The target was an HPt domain-containing protein from Candidatus Marinimicrobia.

Target sequence: MTEDYLNDPEFIIIRREYLDDLRAKAPENLASAQAGNFEPVRTFGHNLKGNGTSFGFQRISELGADIEKAAIEGAQDILLDRLPKLIEFLGEVTL

Starting nanobody, numbered sequentially along the chain: QVQLVESGGGPVEAGGSLRLSCAASGRNLSRYAIAWFRQAPGKEREFLSVLIVIAGWPSIADSVKGRFTMSRDPAKITVYLQMNGLKPEDTAVYYCAAIDLSLYGGFDDADGYDDWGQGTQVTVSS

The predicted pose of the binder on its target:
């Protein structure tokens, strides 16, 4: 398939490290959004938007775009919906 | 860390095509992504495309999708930017840049890239 490169053993290690980094950061960003501190959440969303698809996770890029936009706009209710969805996805995916 | 050398720029007529090359060298290139950016006079650097070296599958910015494509030579660490349907507004210095994948930055963010080529000038005349 067109995504055989995603299964390269060295790239799987890199992709797993990426997921582990996000698993550590996503709860911190949820806490920041809960506290109304949107600037770090904006940066987090920006990074997810810009790298998720390249690591093989289109869903992460989609959530990242929503998170970045919501953080820019100060839409706390959207952040408190999307960040838990990201955490749930990260718990479901395995490499 | 990663050394990058662009080539293939120059003058071109509107509607024409150019192919830019970026020769990369360094240790552990498989842990990097290589991106193309451009900078027109008085403007910020603009992201065009990125390719993870080990993966070889490019992502292209919407602003140039359909006209620009990115690829690599798997036998060498050389990436290419094929530019078709060139317009005067494509006039810029074109840069390749490398980012360590473990930084987890957005690949479209020029500030995340530590290693840059010298740039190659593309000038599109009407």
């Amino acid at each position: 398939m067109t995504e055989d490169y995603l299964n390269d053993p060295e790239f799987i290690i890199i992709r797993r490290e990426y997921l582990d980094d996000l698993r550590a950061k996503a709860p911190e960003n949820l806490a920041s959004a809960q506290a109304g501190n949107f600037e770090p959440v904006r940066t987090f969303g920006h990074n997810l938007k810009g790298n998720g698809t390249s690591f093989g996770f289109q869903r992460i890029s989609e959530l990242g775009a929503d998170i970045e936009k919501a953080a820019i706009e100060g839409a706390q209710d959207i952040l408190l919906d999307r960040l838990p969805k990201l955490i749930e996805f990260l718990g479901e995916v395995t490499l | 860390q990663v050394q990058l050398v662009e080539s293939g720029g120059g003058p071109v007529e509107a509607g024409g095509s150019l192919r830019l090359s970026c020769a990369a060298s360094g240790r552990n290139l498989s842990r990097y992504a290589i991106a193309w950016f451009r900078q027109a006079p008085g403007k910020e650097r603009e992201f065009l495309s990125v390719l993870i070296v080990i993966a070889g599958w490019p992502s292209i910015a919407d602003s140039v999708k359909g006209r620009f494509t990115m690829s690599r030579d798997p036998a060498k660490i050389t990436v290419y930017l094929q530019m078709n349907g060139l317009k005067p507004e494509d006039t810029a210095v074109y840069y390749c840049a490398a980012i360590d994948l473990s930084l987890y930055g957005g690949f479209d963010d020029a500030d995340g890239y530590d290693d840059w080529g010298q740039g190659t000038q593309v000038t599109v005349s009407s």

All structures and outcomes here were computed rather than measured, so real binding may differ.

The first trial, R31K in the binder's CDR1, left predicted affinity about the same. Arg31 had rested against the target's Ile14 and formed a salt bridge with its Glu17, whereas lysine kept the charge but found no lasting partner. Those contacts apparently added little, and the starting design remained the incumbent.

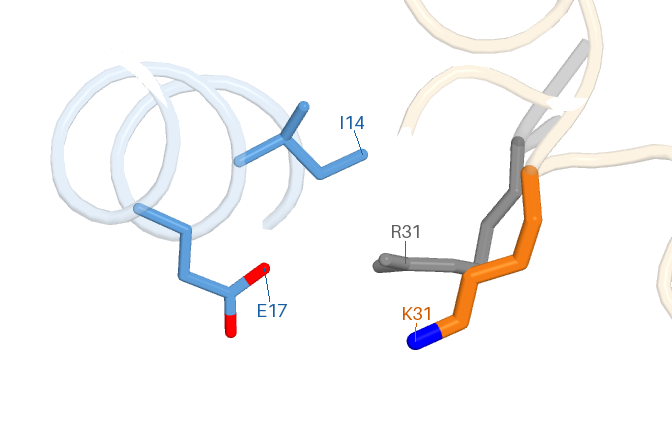
R31K near target Ile14 and Glu17, with the old side chain gray, the new one orange and target residues blue. Here and below, any dashes link polar atoms that lie close in one sampled model; the text follows the consensus of the predictions, so the two can differ.

F107G in CDR3 lowered predicted affinity. Phe107 had packed against the target's Asn51, Ser54 and Phe55, with a backbone hydrogen bond to its Gly50. Glycine held none of these, and the binder shifted, its Tyr104 leaving target Tyr18 and Asp21. The ring probably helped to seat the whole loop.

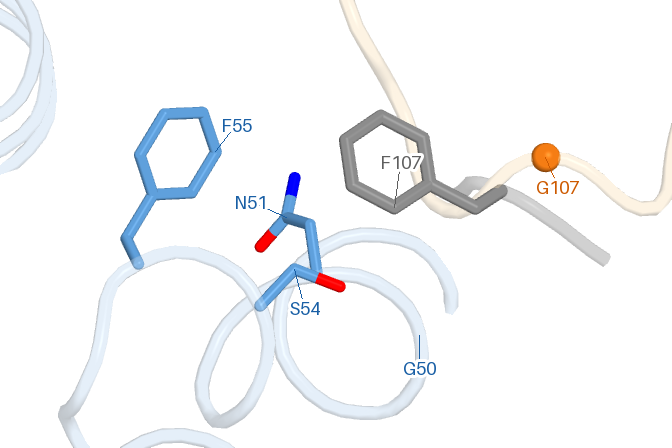
F107G beside target Gly50, Asn51, Ser54 and Phe55.

With R31F, predicted affinity was far lower. The binder could no longer be placed reliably on the target, so there were no new contacts to compare. A large hydrophobic ring may have been a poor fit beside the target's acidic Glu17.

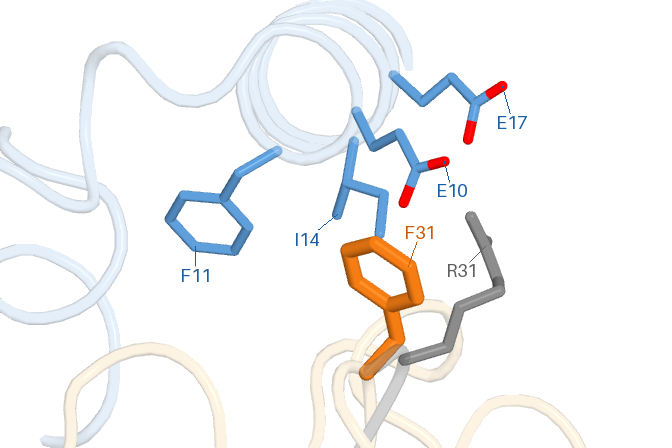
R31F with target Glu10, Phe11, Ile14 and Glu17.

R31I also gave much lower predicted affinity. Isoleucine lost the arginine's contacts, binder Ile52 left target Ser54, and binder Phe107 lost its hydrogen bond to target Gly50. Since lysine had shed the salt bridge harmlessly, the hydrophobic replacement was the likelier problem.

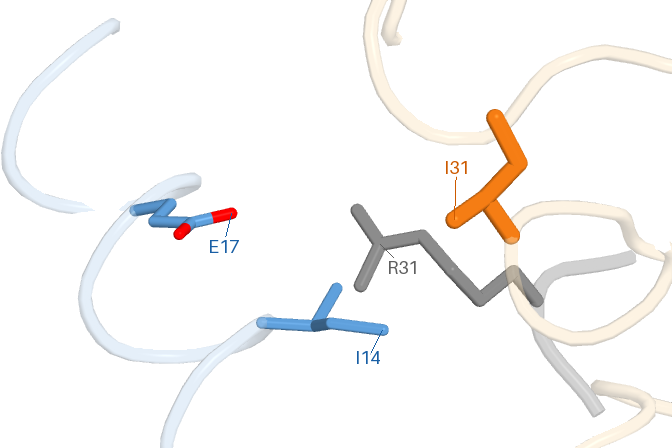
R31I near target Ile14 and Glu17.

A55S in CDR2 raised predicted affinity, and this design became the incumbent. Serine lay against the target's Tyr5 and Phe11 just as alanine had, so the contacts did not explain the gain. The mutation added polarity with little bulk, but no new hydrogen bond to the target appeared.

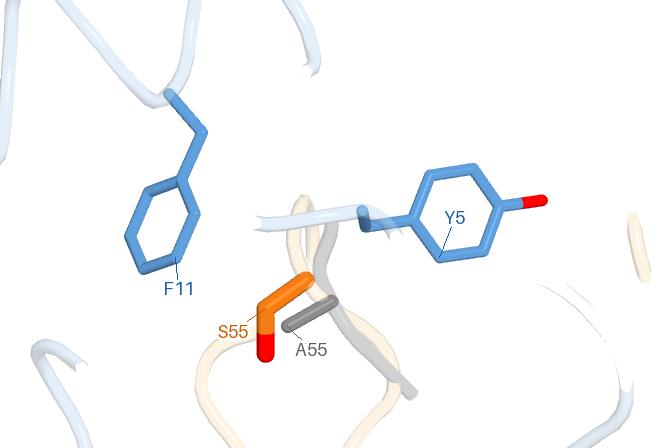
A55S beside target Tyr5 and Phe11.

Predicted affinity fell sharply with Y104F in CDR3. Phenylalanine kept the tyrosine's contacts with target Tyr18, Asp21 and Phe55 and its backbone hydrogen bond to Asn51, and also reached Glu17. However, binder Phe107 lost its bond to target Gly50. The missing hydroxyl may have suited this partly acidic surface.

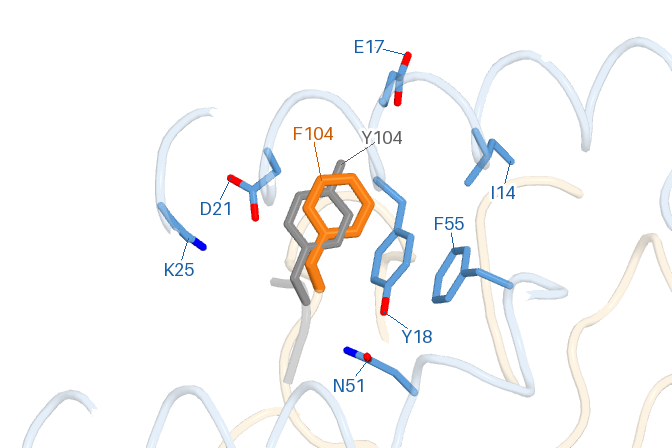
Y104F among target residues including Glu17, Tyr18, Asp21 and Phe55.

The CDR2 mutation L51F made predicted affinity far lower. Neither side chain touched the target consistently, yet binder Ile52 lost target Phe55, and binder Phe107 again lost its backbone bond. The larger ring perhaps disturbed the nanobody's own packing beneath its binding loops.

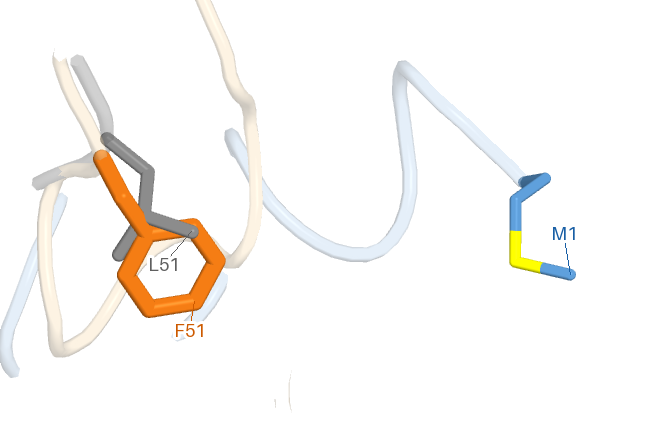
L51F with target Met1.

G106A in CDR3 gave higher predicted affinity and was carried forward. Alanine retained the glycine's backbone hydrogen bond to target Asn47 and added packing against His46 and Gly50, while binder Asp109 gained a hydrogen bond to that histidine. The methyl group plausibly filled a small gap along the target helix and may also have steadied the loop.

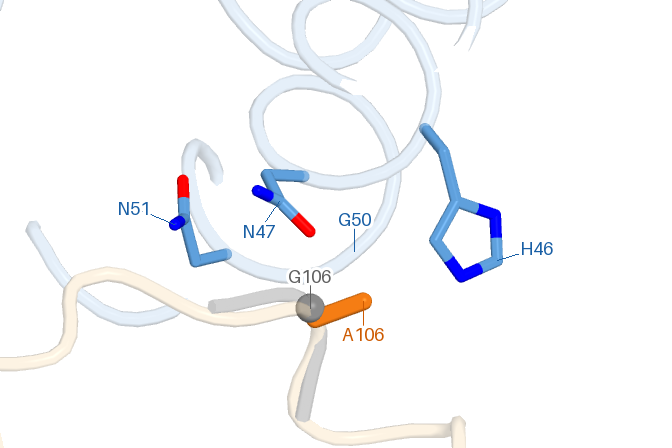
G106A beside target His46, Asn47, Gly50 and Asn51.

Much lower predicted affinity followed I52Y in CDR2. Ile52 had nestled among the target's Phe11, Ser54 and Phe55, but tyrosine yielded no trustworthy arrangement of the complex. Its long, polar-tipped ring was probably too large for this mostly hydrophobic patch.

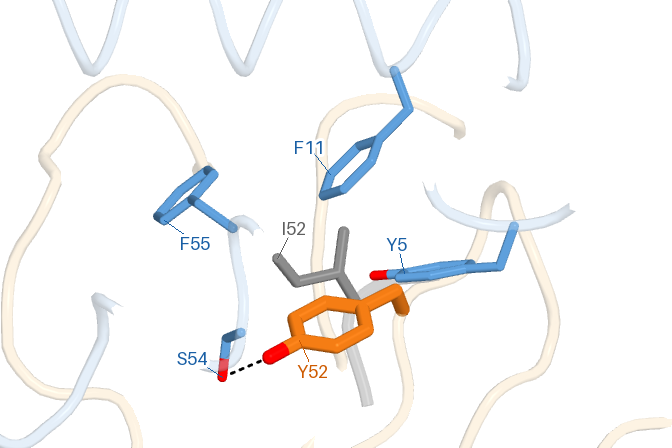
I52Y among target Tyr5, Phe11, Ser54 and Phe55.

S30R in CDR1 made no appreciable difference to predicted affinity and was not kept. Ser30 had only grazed target Ile14, while arginine formed a salt bridge with target Glu10. Binder Ile52 also lost target Phe55. The changes may have cancelled, or the charge pair may have been worth little, as is common near solvent.

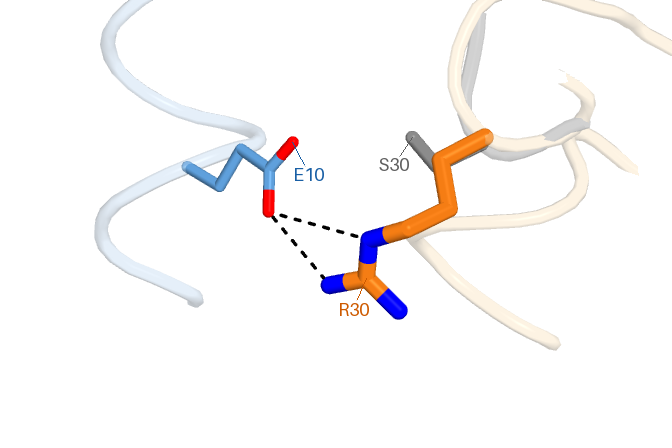
S30R near target Glu10.

Predicted affinity rose with G105K in CDR3, which joined A55S and G106A in the incumbent. Lysine made the same backbone hydrogen bond to target Asn51 as glycine, and binder Tyr104 lost its contact with target Phe55, so the contacts offered no explanation. Replacing a flexible glycine might have favored the loop's bound shape.

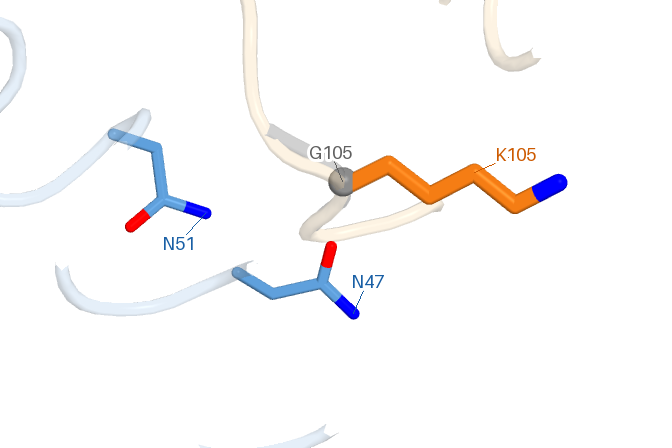
G105K beside target Asn47 and Asn51.

After S30T, predicted affinity was essentially unchanged, and the incumbent stood. Threonine, like serine, merely brushed target Ile14. Binder Ile54 picked up a contact with target Asp8, without evident benefit.

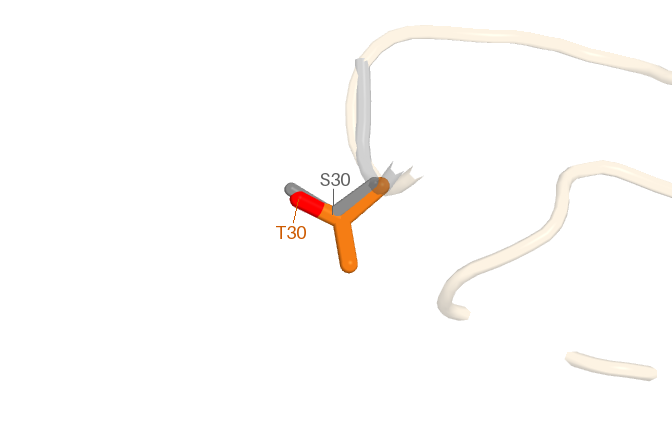
S30T, with no target residue close enough to be drawn.

Y104F, now made on the incumbent carrying Lys105 and Ala106, lowered predicted affinity. Phenylalanine added target Glu17 and Phe55 to the tyrosine's contacts, while binder Ile52 lost its hold on that same Phe55. A loss in both backgrounds suggested that the hydroxyl mattered, although no hydrogen bond from it to the target was seen.

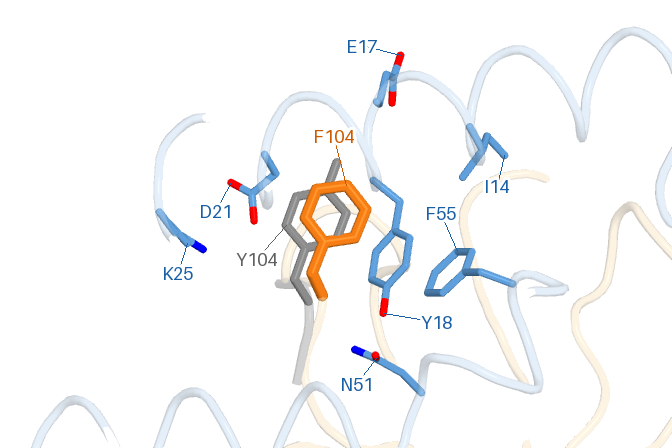
Y104F with target residues including Glu17, Tyr18, Asp21, Asn51 and Phe55.

S55F in CDR2 brought predicted affinity down. In the incumbent, Ser55 by then touched only target Phe11. The new ring reached target Tyr5 as well, but binder Ile52 parted from the target's Phe55. Bulk here may have crowded the neighboring packing, even with aromatic partners available.

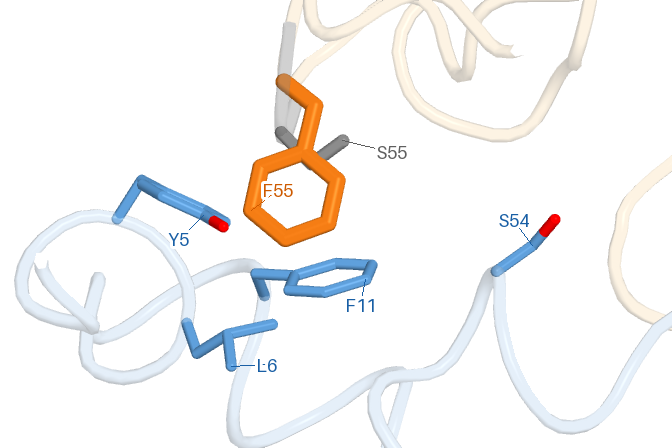
S55F among target Tyr5, Leu6, Phe11 and Ser54.

Predicted affinity was lower with F107Y. Tyrosine preserved the backbone bond to target Gly50 and the packing against Asn51, Ser54 and Phe55, while binder Trp57 and Tyr104 gained contacts with target Thr2 and Phe55, respectively. None of this accounted for the loss, though partly burying a hydroxyl could have been costly.

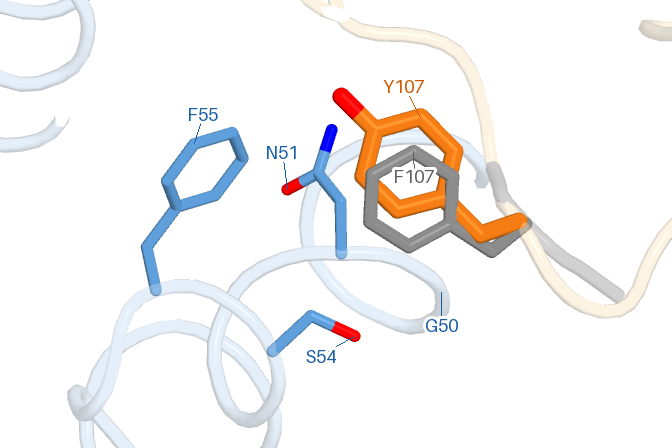
F107Y beside target Gly50, Asn51, Ser54 and Phe55.

R31S left predicted affinity roughly level and was not adopted. Serine gave up the arginine's contacts with target Ile14 and Glu17, as lysine had. Taken together, the variants suggested that this position tolerated polar side chains, long or short, far better than hydrophobic ones.

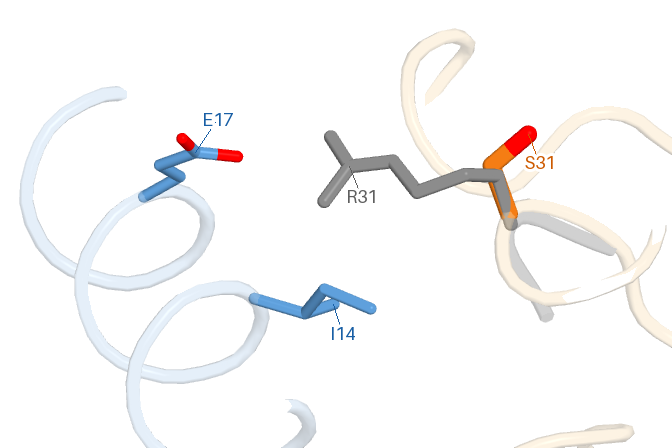
R31S near target Ile14 and Glu17.

The reversion A106G lowered predicted affinity. Glycine still bonded to target Asn47 through its backbone, but the packing against His46 and Gly50 disappeared. This supported a contribution from the alanine's methyl group, even with Lys105 next to it in the binder.

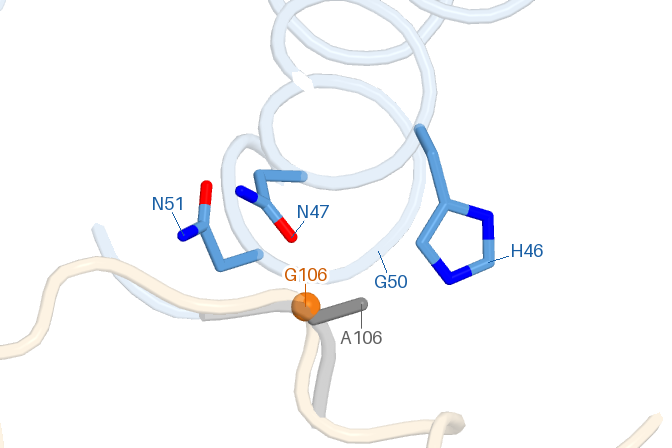
A106G beside target His46, Asn47, Gly50 and Asn51.

With Y104V, predicted affinity dropped steeply. Valine still touched target Tyr18 and Asp21, but the backbone hydrogen bond to target Asn51 was gone. A short, branched side chain probably could not reach that surface while holding the backbone where tyrosine had.

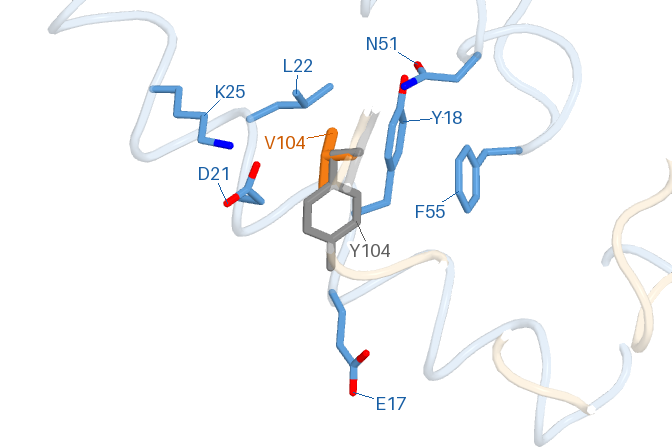
Y104V among target residues including Tyr18, Asp21 and Asn51.

The best design overall carried A55S, G105K and G106A. Its interface was modelled with confidence, and its predicted affinity was far higher than that of the starting nanobody.

Final sequence: QVQLVESGGGPVEAGGSLRLSCAASGRNLSRYAIAWFRQAPGKEREFLSVLIVISGWPSIADSVKGRFTMSRDPAKITVYLQMNGLKPEDTAVYYCAAIDLSLYKAFDDADGYDDWGQGTQVTVSS

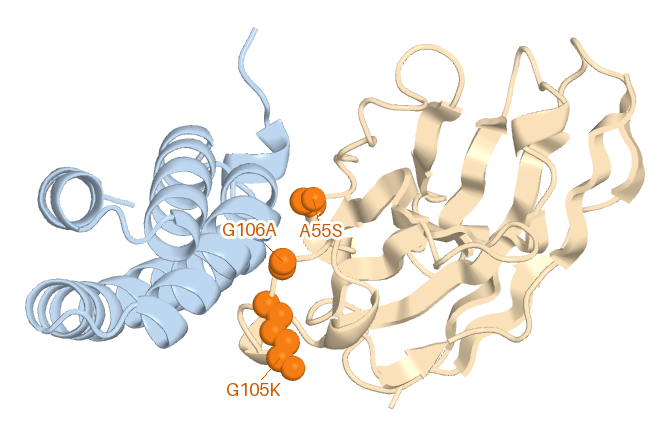
The final complex, with the target pale blue, the binder pale orange and the side chains changed by A55S, G105K and G106A as orange spheres.

The predictions favored a CDR3 whose backbone, from positions 104 to 107, hydrogen-bonded to the target's helical Asn47, Gly50 and Asn51. Binder position 104 preferred tyrosine against target Tyr18 and Asp21, whereas 107 preferred phenylalanine against target Asn51, Ser54 and Phe55, so the two rings were not interchangeable. Between them, lysine at 105 and alanine at 106 each outperformed glycine, with the alanine fitting against target His46 and Gly50.

In CDR2, the predictions favored isoleucine at 52 on the target's Phe11 and Phe55, and a small serine at 55. Binder Ile54, Trp57 and CDR3's Leu101 also packed against the target but were never varied. In CDR1, position 31 did best with a polar side chain, while salt bridges from 30 or 31 brought no clear advantage. The changes to avoid in the binder were hydrophobic residues at 31, aromatic bulk at 51, 52 or 55, and loss of the ring at 104 or 107.